A tyrosine in one of the target's loops is the landmark of this site, and much of the binder gathers around it. The target is a lipocalin-like domain-containing protein from Prolixibacteraceae. The binder is a nanobody, a single antibody domain that makes contact through three loops (CDR1, CDR2 and CDR3) and part of its framework. Every structure and every outcome below is computed; none is measured at the bench.

Target sequence: MKKLLVFIFMIALLPMTGNSAELTSEKQLVGEWNFNVPSAPYGYEKGTLTIAEKEKKLTGEVKFADGYKIQLKDVSFADGVFKCGLYVDYEYVNLKAKIQDQKMTGTVTSSEGSMELSATRVKAKE
Starting binder sequence: DVQLQESGGGLVQAGGSLRLSCAASGSISSFSIVGWWRQAPGKEREFVARIVGNVLTFLADSVKGRFTISIDSAENTLALQMNRLKPEDTAVYYCFAWRLRNYWGQGTQVTVSS

Predicted starting complex, target first:
């Protein structure tokens, strides 16, 4: 009786994993990434994706090789899946990518169709 | 198979004007992006102008106020009107179109003498 109640109480106190998992997941996304979208229009194939957390909200921006910057919209990261939207010149496109280790793989979807995306995390300057 | 062919290049004095045209084997308005890029000797290919969704125009800062981009639906061509030309506008000008892949013309030489 007493030992069983202690087990039940200890089990009830353990499930804080949701908050911990959420924080760990955001650390997997936050940072700087070199992306590649081979099917994108010329000049938009490659660049830097920067994800940050500000006021407990995920934000981000894309910077292309010529310095052109676009702010991300609707940034989310759950169950290892990164999602966001962005306006490229007038068209809203959706990004959906899976993160594993230091790599991101997924798709960019527009009204014309889907394009493959890959990214690798930028290593800290040493 | 999409083919793009530029015309209208040539030699012009500084301050002069040229009009480039690009003919397409298919409907020019069927592409999500059409535009112009240029490449000067020893430099990388550089953006000049584009039309997105047949409506929204973008111009490089270096050509704003001097160049105008348009689609001629009757002729099925993309045009670049270049006014107040400068020696630094000297380049090969390429017609560009995109619909999930890039399409390029062969280029037309524009030379602006001082």
């Amino acid at each position: 009786m007493k030992k069983l109640l202690v087990f039940i109480f200890m089990i009830a106190l353990l499930p804080m994993t949701g908050n911990s998992a959420e924080l760990t997941s955001e650390k997997q996304l936050v940072g700087e990434w070199n992306f590649n979208v081979p099917s994108a229009p010329y000049g938009y194939e490659k660049g830097t994706l920067t994800i940050a957390e500000k006021e407990k909200k995920l934000t981000g921006e894309v910077k292309f090789a010529d310095g052109y910057k676009i702010q991300l919209k609707d940034v989310s990261f759950a169950d290892g899946v990164f999602k966001c939207g962005l306006y490229v010149d007038y068209e809203y496109v959706n990004l959906k990518a899976k993160i594993q280790d230091q790599k991101m793989t997924g798709t960019v979807t527009s009204s014309e169709g889907s394009m493959e995306l890959s990214a690798t995390r930028v290593k800290a300057k040493e | 198979d999409v083919q793009l062919q530029e015309s209208g290049g040539g030699l012009v004095q500084a301050g002069g004007s040229l009009r480039l045209s690009c003919a397409a084997s298919g409907s020019i308005s069927s592409f999500s992006i059409v535009g112009w890029w240029r490449q000067a000797p020893g430099k990388e290919r550089e953006f000049v102008a584009r039309i997105v969704g047949n409506v929204l125009t973008f111009l490089a800062d270096s050509v704003k106020g001097r160049f105008t981009i348009s689609i001629d639906s009757a002729e099925n061509t993309l045009a670049l009107q270049m006014n107040r030309l400068k020696p630094e506008d000297t380049a090969v000008y390429y017609c560009f179109a995109w619909r999930l892949r890039n399409y390029w013309g062969q280029g037309t030489q524009v030379t602006v003498s001082s």

Residues are numbered sequentially along each chain. The landmark is the target's Tyr42. In the starting model, the binder's Trp37, Arg45, Phe96, Asn102 and Trp104 all lie against it. Beside it, binder Trp98 covers target Ala40, Pro41 and Met115, while binder Arg50 forms a salt bridge with target Asp89. This starting design is the first reference, and each round changes one binder residue of the current reference.

Does Ser32 to His, in CDR1, give the target a stronger partner than the reference? Yes, a stronger partner is predicted. Ser32 hydrogen-bonds to target Glu112 and rests against it. His32 still touches Glu112 but hydrogen-bonds to target Glu91 instead, while binder Arg45 loses its contact with Tyr42. The likely benefit is a larger polar side chain that can engage both acidic residues. His32 is carried forward into the new reference.

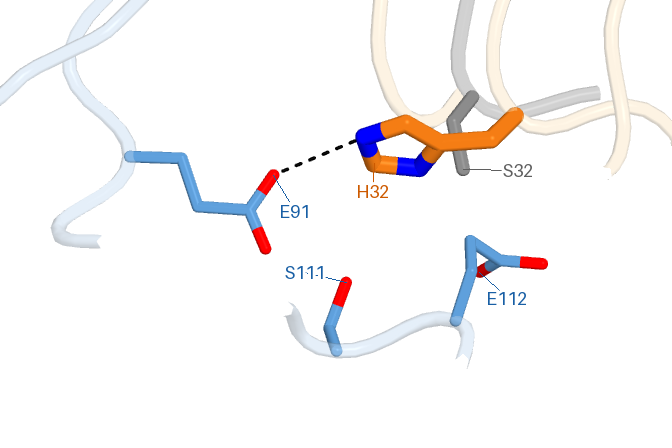
Ser32 to His near target Glu91, Ser111 and Glu112, with the old side chain gray, the new one orange and the target's residues blue. Dashes in these pictures mark polar contacts in a single prediction; the description keeps to bonds found in a majority of the models.

Is Trp98 to Ile, in CDR3, tolerated without loss of affinity? No, a large loss of affinity is predicted. The side chain of Trp98 hydrogen-bonds to the backbone of target Ser39 and spreads over Ser39, Ala40, Pro41, Glu112 and Met115. The model finds no reliable placement for Ile98. Isoleucine is smaller and has no polar group in its side chain, so it probably can't replace either the hydrogen bond or the broad cover. The reference keeps Trp98.

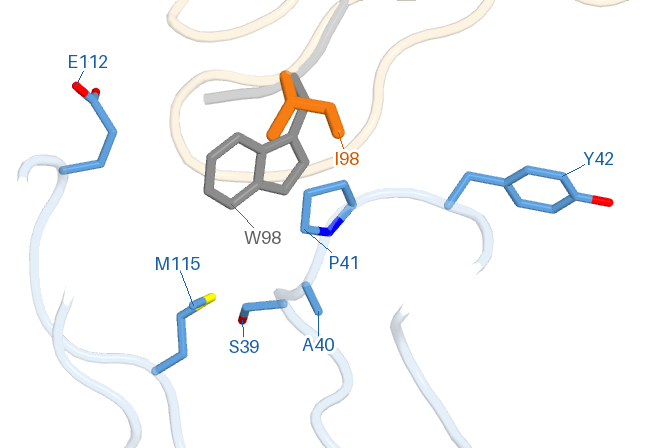
Trp98 to Ile, with the variant laid onto the earlier design's pose, near target Ser39, Ala40, Pro41, Tyr42, Glu112 and Met115.

Should Phe58 to Arg, in CDR2, be prioritized when choosing which binders to make? No, it belongs low on the list; binding is predicted to fall sharply. Phe58 lies against target Asp89 and Tyr90. Arg58 gains a salt bridge with Asp89 but leaves Tyr90, and contacts made by binder Trp98, Leu100 and Asn102 are lost as well. Since Arg50 already pairs with Asp89, a second positive charge competing for the same partner may be unfavorable. Phe58 stays.

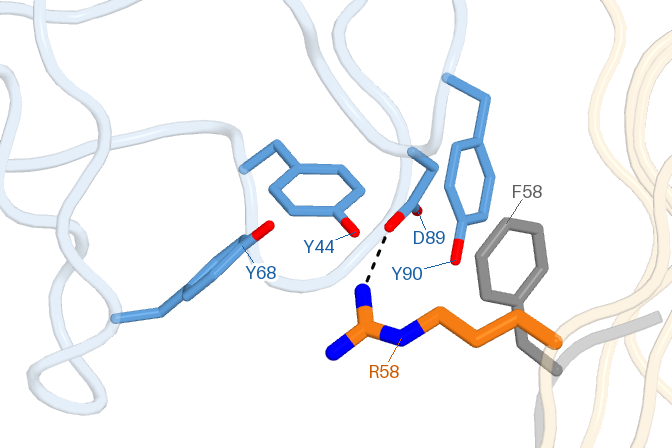
Phe58 to Arg near target Tyr44, Tyr68, Asp89 and Tyr90.

Does Trp98 to Tyr compromise binding? Yes, the prediction is that binding is badly compromised. Tyr98 keeps the hydrogen bond to the backbone of target Ser39 and its contacts with Ala40 and Pro41, but no longer reaches Glu112 or Met115. Binder Leu100 also leaves Met115, and Asn102 loses a hydrogen bond to target Glu45. Tyrosine's smaller ring probably covers too little, even with the hydrogen bond intact. The reference is unchanged.

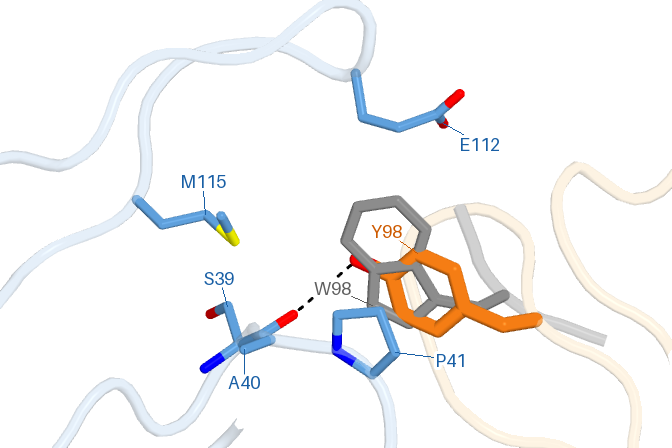
Trp98 to Tyr near target Ser39, Ala40, Pro41, Glu112 and Met115.

Would Phe58 to Trp be expected to help the binder engage the target? No, it is predicted to hinder engagement. Trp58 touches the same target residues as Phe58, Asp89 and Tyr90, so the contacts don't explain the drop. Phe58 remains in the reference.

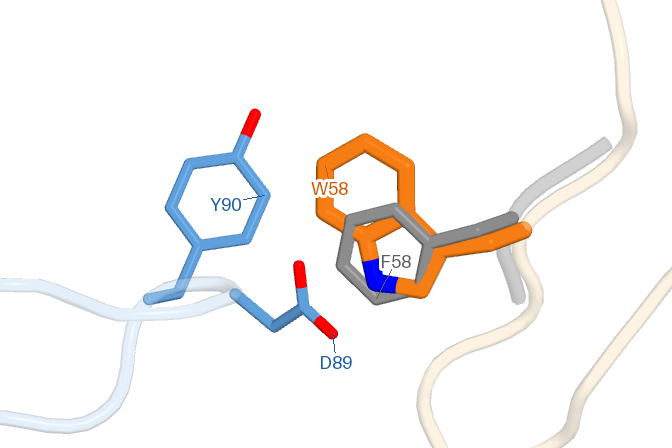
Phe58 to Trp near target Asp89 and Tyr90.

What should happen if Phe58 to Asp is applied to the binder and tested against the target? Expect roughly unchanged binding, according to the prediction. Asp58 holds no steady contact with the target, and binder Val52 leaves target Asp89. Two negative charges repel, which may keep Asp58 away from Asp89, but the contacts don't show why binding holds up despite these losses. With no gain, the mutation is not carried forward.

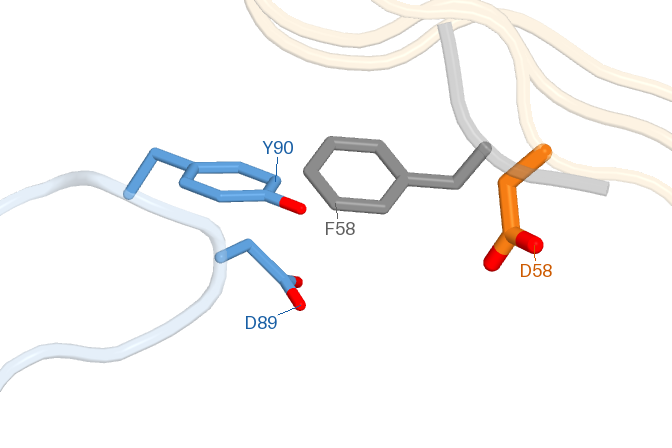
Phe58 to Asp near target Asp89 and Tyr90.

Is the target offered a stronger partner by Phe96 to Ile, in CDR3? Yes, a stronger one is predicted. Both side chains lie against target Tyr42. With Ile96, binder His32 and Val52 also settle against target Glu91, and Leu100 reaches Gly113, though Asn102 gives up its hydrogen bond to Glu45. A smaller side chain that is still hydrophobic may let the neighboring residues fit more closely. The reference now carries His32 and Ile96.

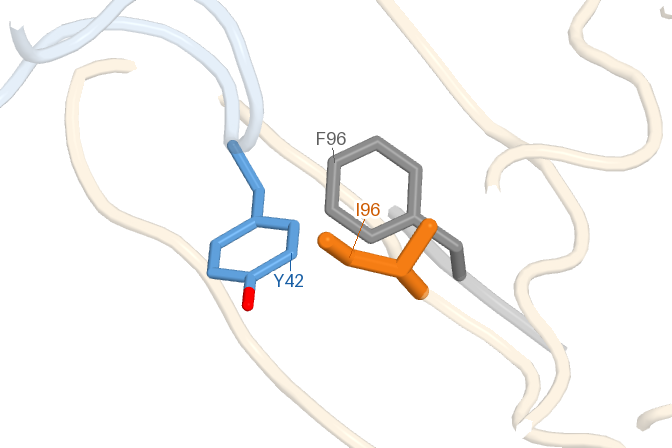
Phe96 to Ile near target Tyr42.

In this new reference, is Trp98 to Tyr tolerated without loss of affinity? No, a large loss is again predicted. Tyr98 keeps its hydrogen bond to the backbone of target Ser39 and touches Ser39, Ala40 and Pro41, but Glu112 and Met115 are abandoned. The contacts of binder His32 and Val52 with Glu91, and of Leu100 with Gly113, disappear too. As before, the smaller ring is the likely problem. Trp98 stays.

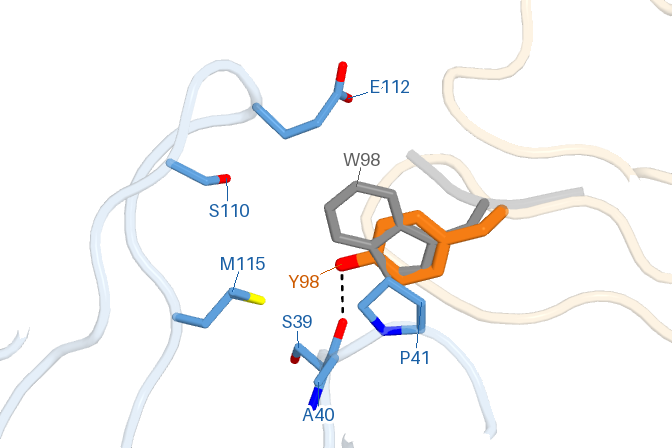
Trp98 to Tyr near target Ser39, Ala40, Pro41, Ser110, Glu112 and Met115.

Does Leu56 to Tyr, in CDR2, deserve priority among binders to make? There is no particular reason to favor it; binding is predicted to be unchanged. Leu56 rests on target Tyr90, and so does Tyr56. Either a hydrophobic or an aromatic side chain seems able to fill this role. Leu56 is retained.

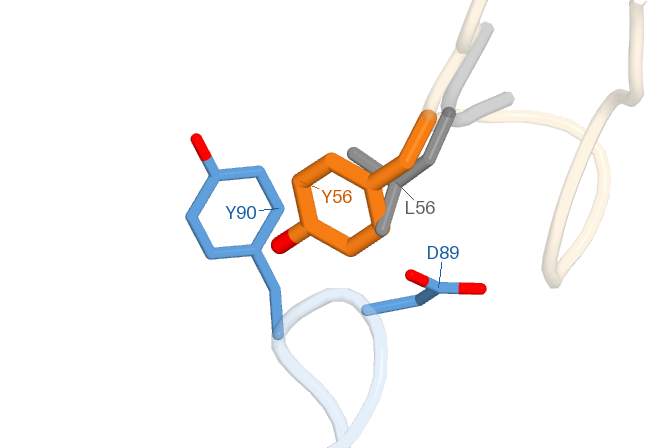
Leu56 to Tyr near target Asp89 and Tyr90.

Does Trp98 to Ile compromise binding in the current reference? Yes, severely, by prediction. Trp98 again supplies the hydrogen bond to the backbone of target Ser39 and covers Ala40, Pro41, Glu112 and Met115, whereas Ile98 has no placement the model can trust. The same inference applies: isoleucine lacks both the size and the polar group. The reference does not change.

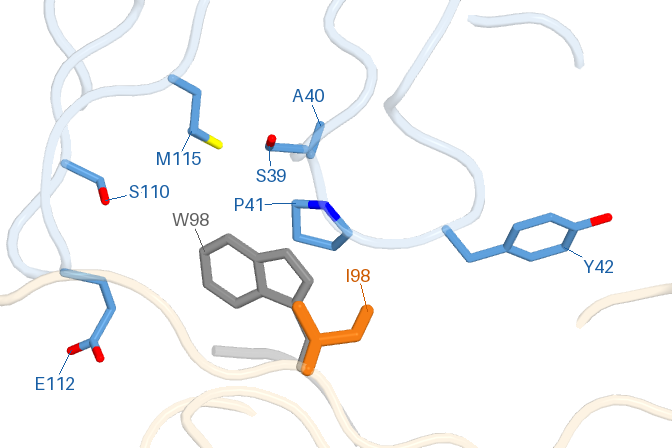
Trp98 to Ile, with the variant laid onto the earlier design's pose, near target Ser39, Ala40, Pro41, Tyr42, Ser110, Glu112 and Met115.

Would Arg50 to Lys, in CDR2, be expected to help the binder engage the target? Yes, it is predicted to help. Lys50 keeps both of Arg50's interactions, the hydrogen bond to target Tyr44 and the salt bridge with target Asp89. The retained positive charge suits the aspartate, but the contacts don't reveal why lysine does better than arginine. Lys50 joins His32 and Ile96 in the reference.

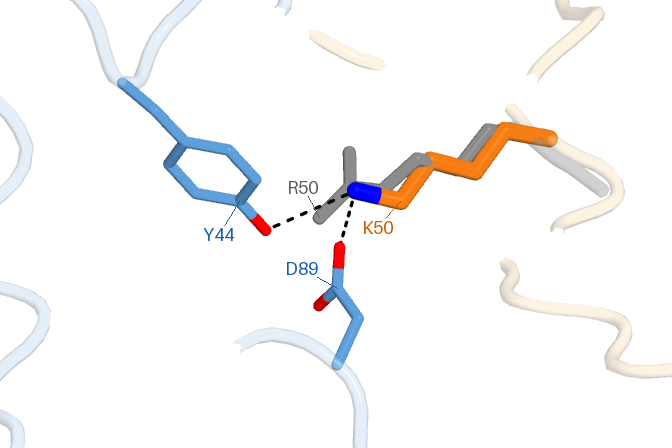
Arg50 to Lys near target Tyr44 and Asp89.

What follows if Phe58 to Pro is applied and the binder is tested against the target? Expect weaker binding, as the model predicts. Pro58 still touches target Tyr90 but leaves Asp89, and binder Leu56 loses its own contact with Tyr90. Proline's rigidity may disturb this stretch of CDR2. Phe58 is kept.

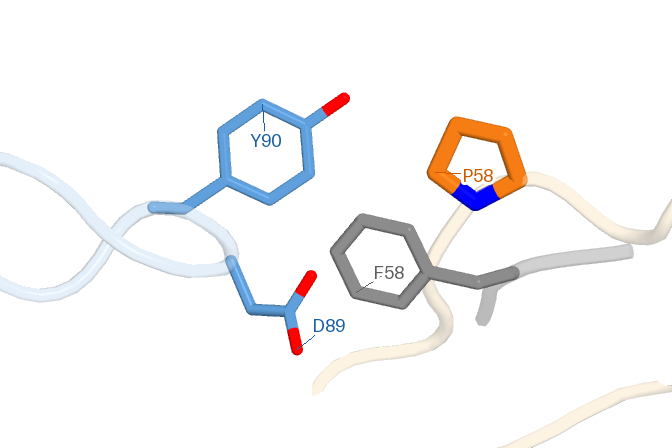
Phe58 to Pro near target Asp89 and Tyr90.

Does Leu100 to Thr, in CDR3, make a stronger partner for the target than the reference? No, a weaker one is predicted. Leu100 nestles against target Glu112, Gly113 and Met115. Thr100 makes only slight contact with Ser39 and Glu112, and binder Val52 loses Glu91. Threonine is smaller and more polar, so it is probably a poorer match for Met115. Leu100 stays.

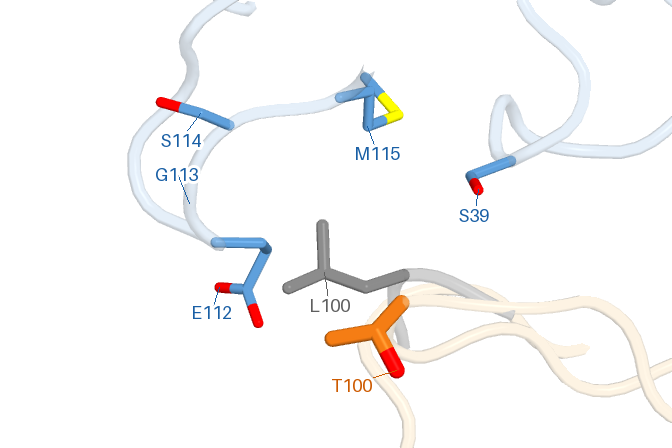
Leu100 to Thr near target Ser39, Glu112, Gly113, Ser114 and Met115.

Can the binder accept Phe58 to Ile without losing affinity? Yes, it is tolerated, with affinity predicted to be about the same. Ile58 keeps its contact with target Asp89 but gives up Tyr90. A hydrophobic side chain without an aromatic ring appears to be enough here. The mutation brings no gain, so Phe58 remains.

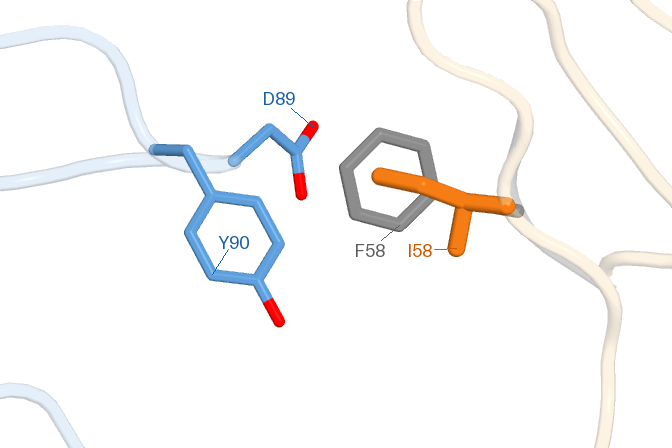
Phe58 to Ile near target Asp89 and Tyr90.

Should Phe58 to His move up the list of binders to make? No, it should move down; binding is predicted to fall. His58 touches target Tyr90 but not Asp89. Elsewhere, binder Val52 loses Glu91 and Ile96 loses Tyr42. Histidine is more polar than phenylalanine, which may suit this spot less well. The reference holds.

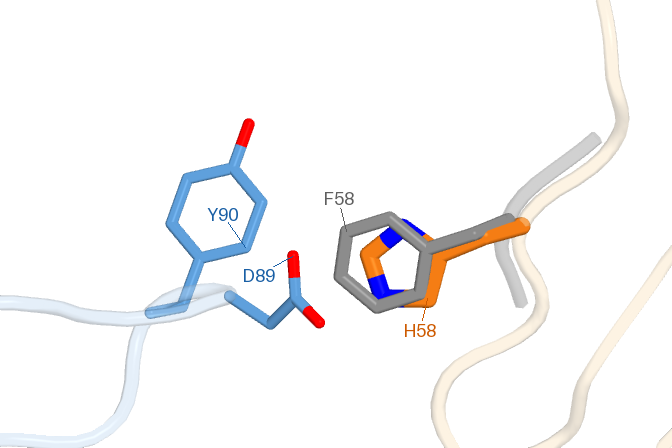
Phe58 to His near target Asp89 and Tyr90.

Is binding compromised by Leu56 to Val? No, it is predicted to stay intact. Val56 rests on target Tyr90 just as Leu56 does, so a somewhat smaller hydrophobic side chain seems sufficient. Leu56 is kept, as the change offers no advantage.

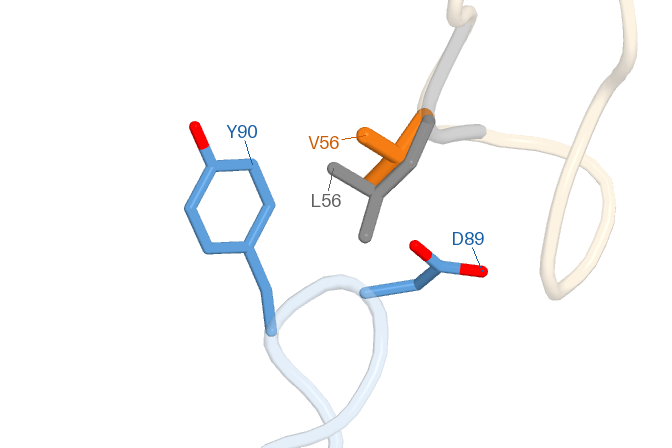
Leu56 to Val near target Asp89 and Tyr90.

The best design overall is therefore the one carrying His32, Ile96 and Lys50, and it is predicted to bind far better than the starting design.

Final binder sequence: DVQLQESGGGLVQAGGSLRLSCAASGSISSFHIVGWWRQAPGKEREFVAKIVGNVLTFLADSVKGRFTISIDSAENTLALQMNRLKPEDTAVYYCIAWRLRNYWGQGTQVTVSS

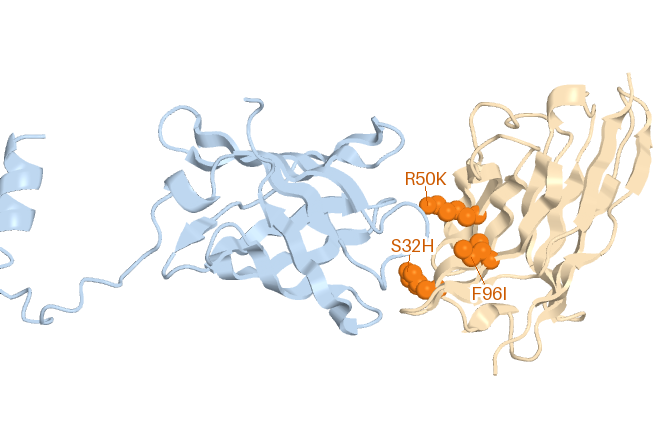
The whole final complex, with the target pale blue, the binder pale orange and the side chains that differ from the start shown as orange spheres.

What does this target want from a binder? Above all, the predictions favor tryptophan at position 98, where it can hydrogen-bond to the backbone of target Ser39 and cover Ala40, Pro41, Glu112 and Met115. Tyrosine and isoleucine both fail badly there, so a hydrogen bond alone is not enough. Next to it, position 100 favors leucine over the smaller, more polar threonine.

Around target Tyr42, isoleucine is preferred to phenylalanine at position 96. Facing Glu91 and Glu112, histidine is preferred to serine at position 32. Position 50 calls for a positive charge to pair with Asp89, and lysine is favored over arginine for reasons the contacts leave open. Each of these three gains is seen on top of the ones before it, so its size in another background is uncertain.

Position 56 is forgiving: leucine, valine and tyrosine all rest on Tyr90 with similar predicted results. Position 58 is harder to read. Phenylalanine is a sound choice, and isoleucine and aspartate come out level with it, but tryptophan, proline and histidine are worse and arginine is much worse. No single rule about contacts covers all of these, though a second positive charge near position 50 is best avoided. Trp37, Asn102 and Trp104 also meet Tyr42 in the final model, but no substitutions are tried there, so their importance remains an open question.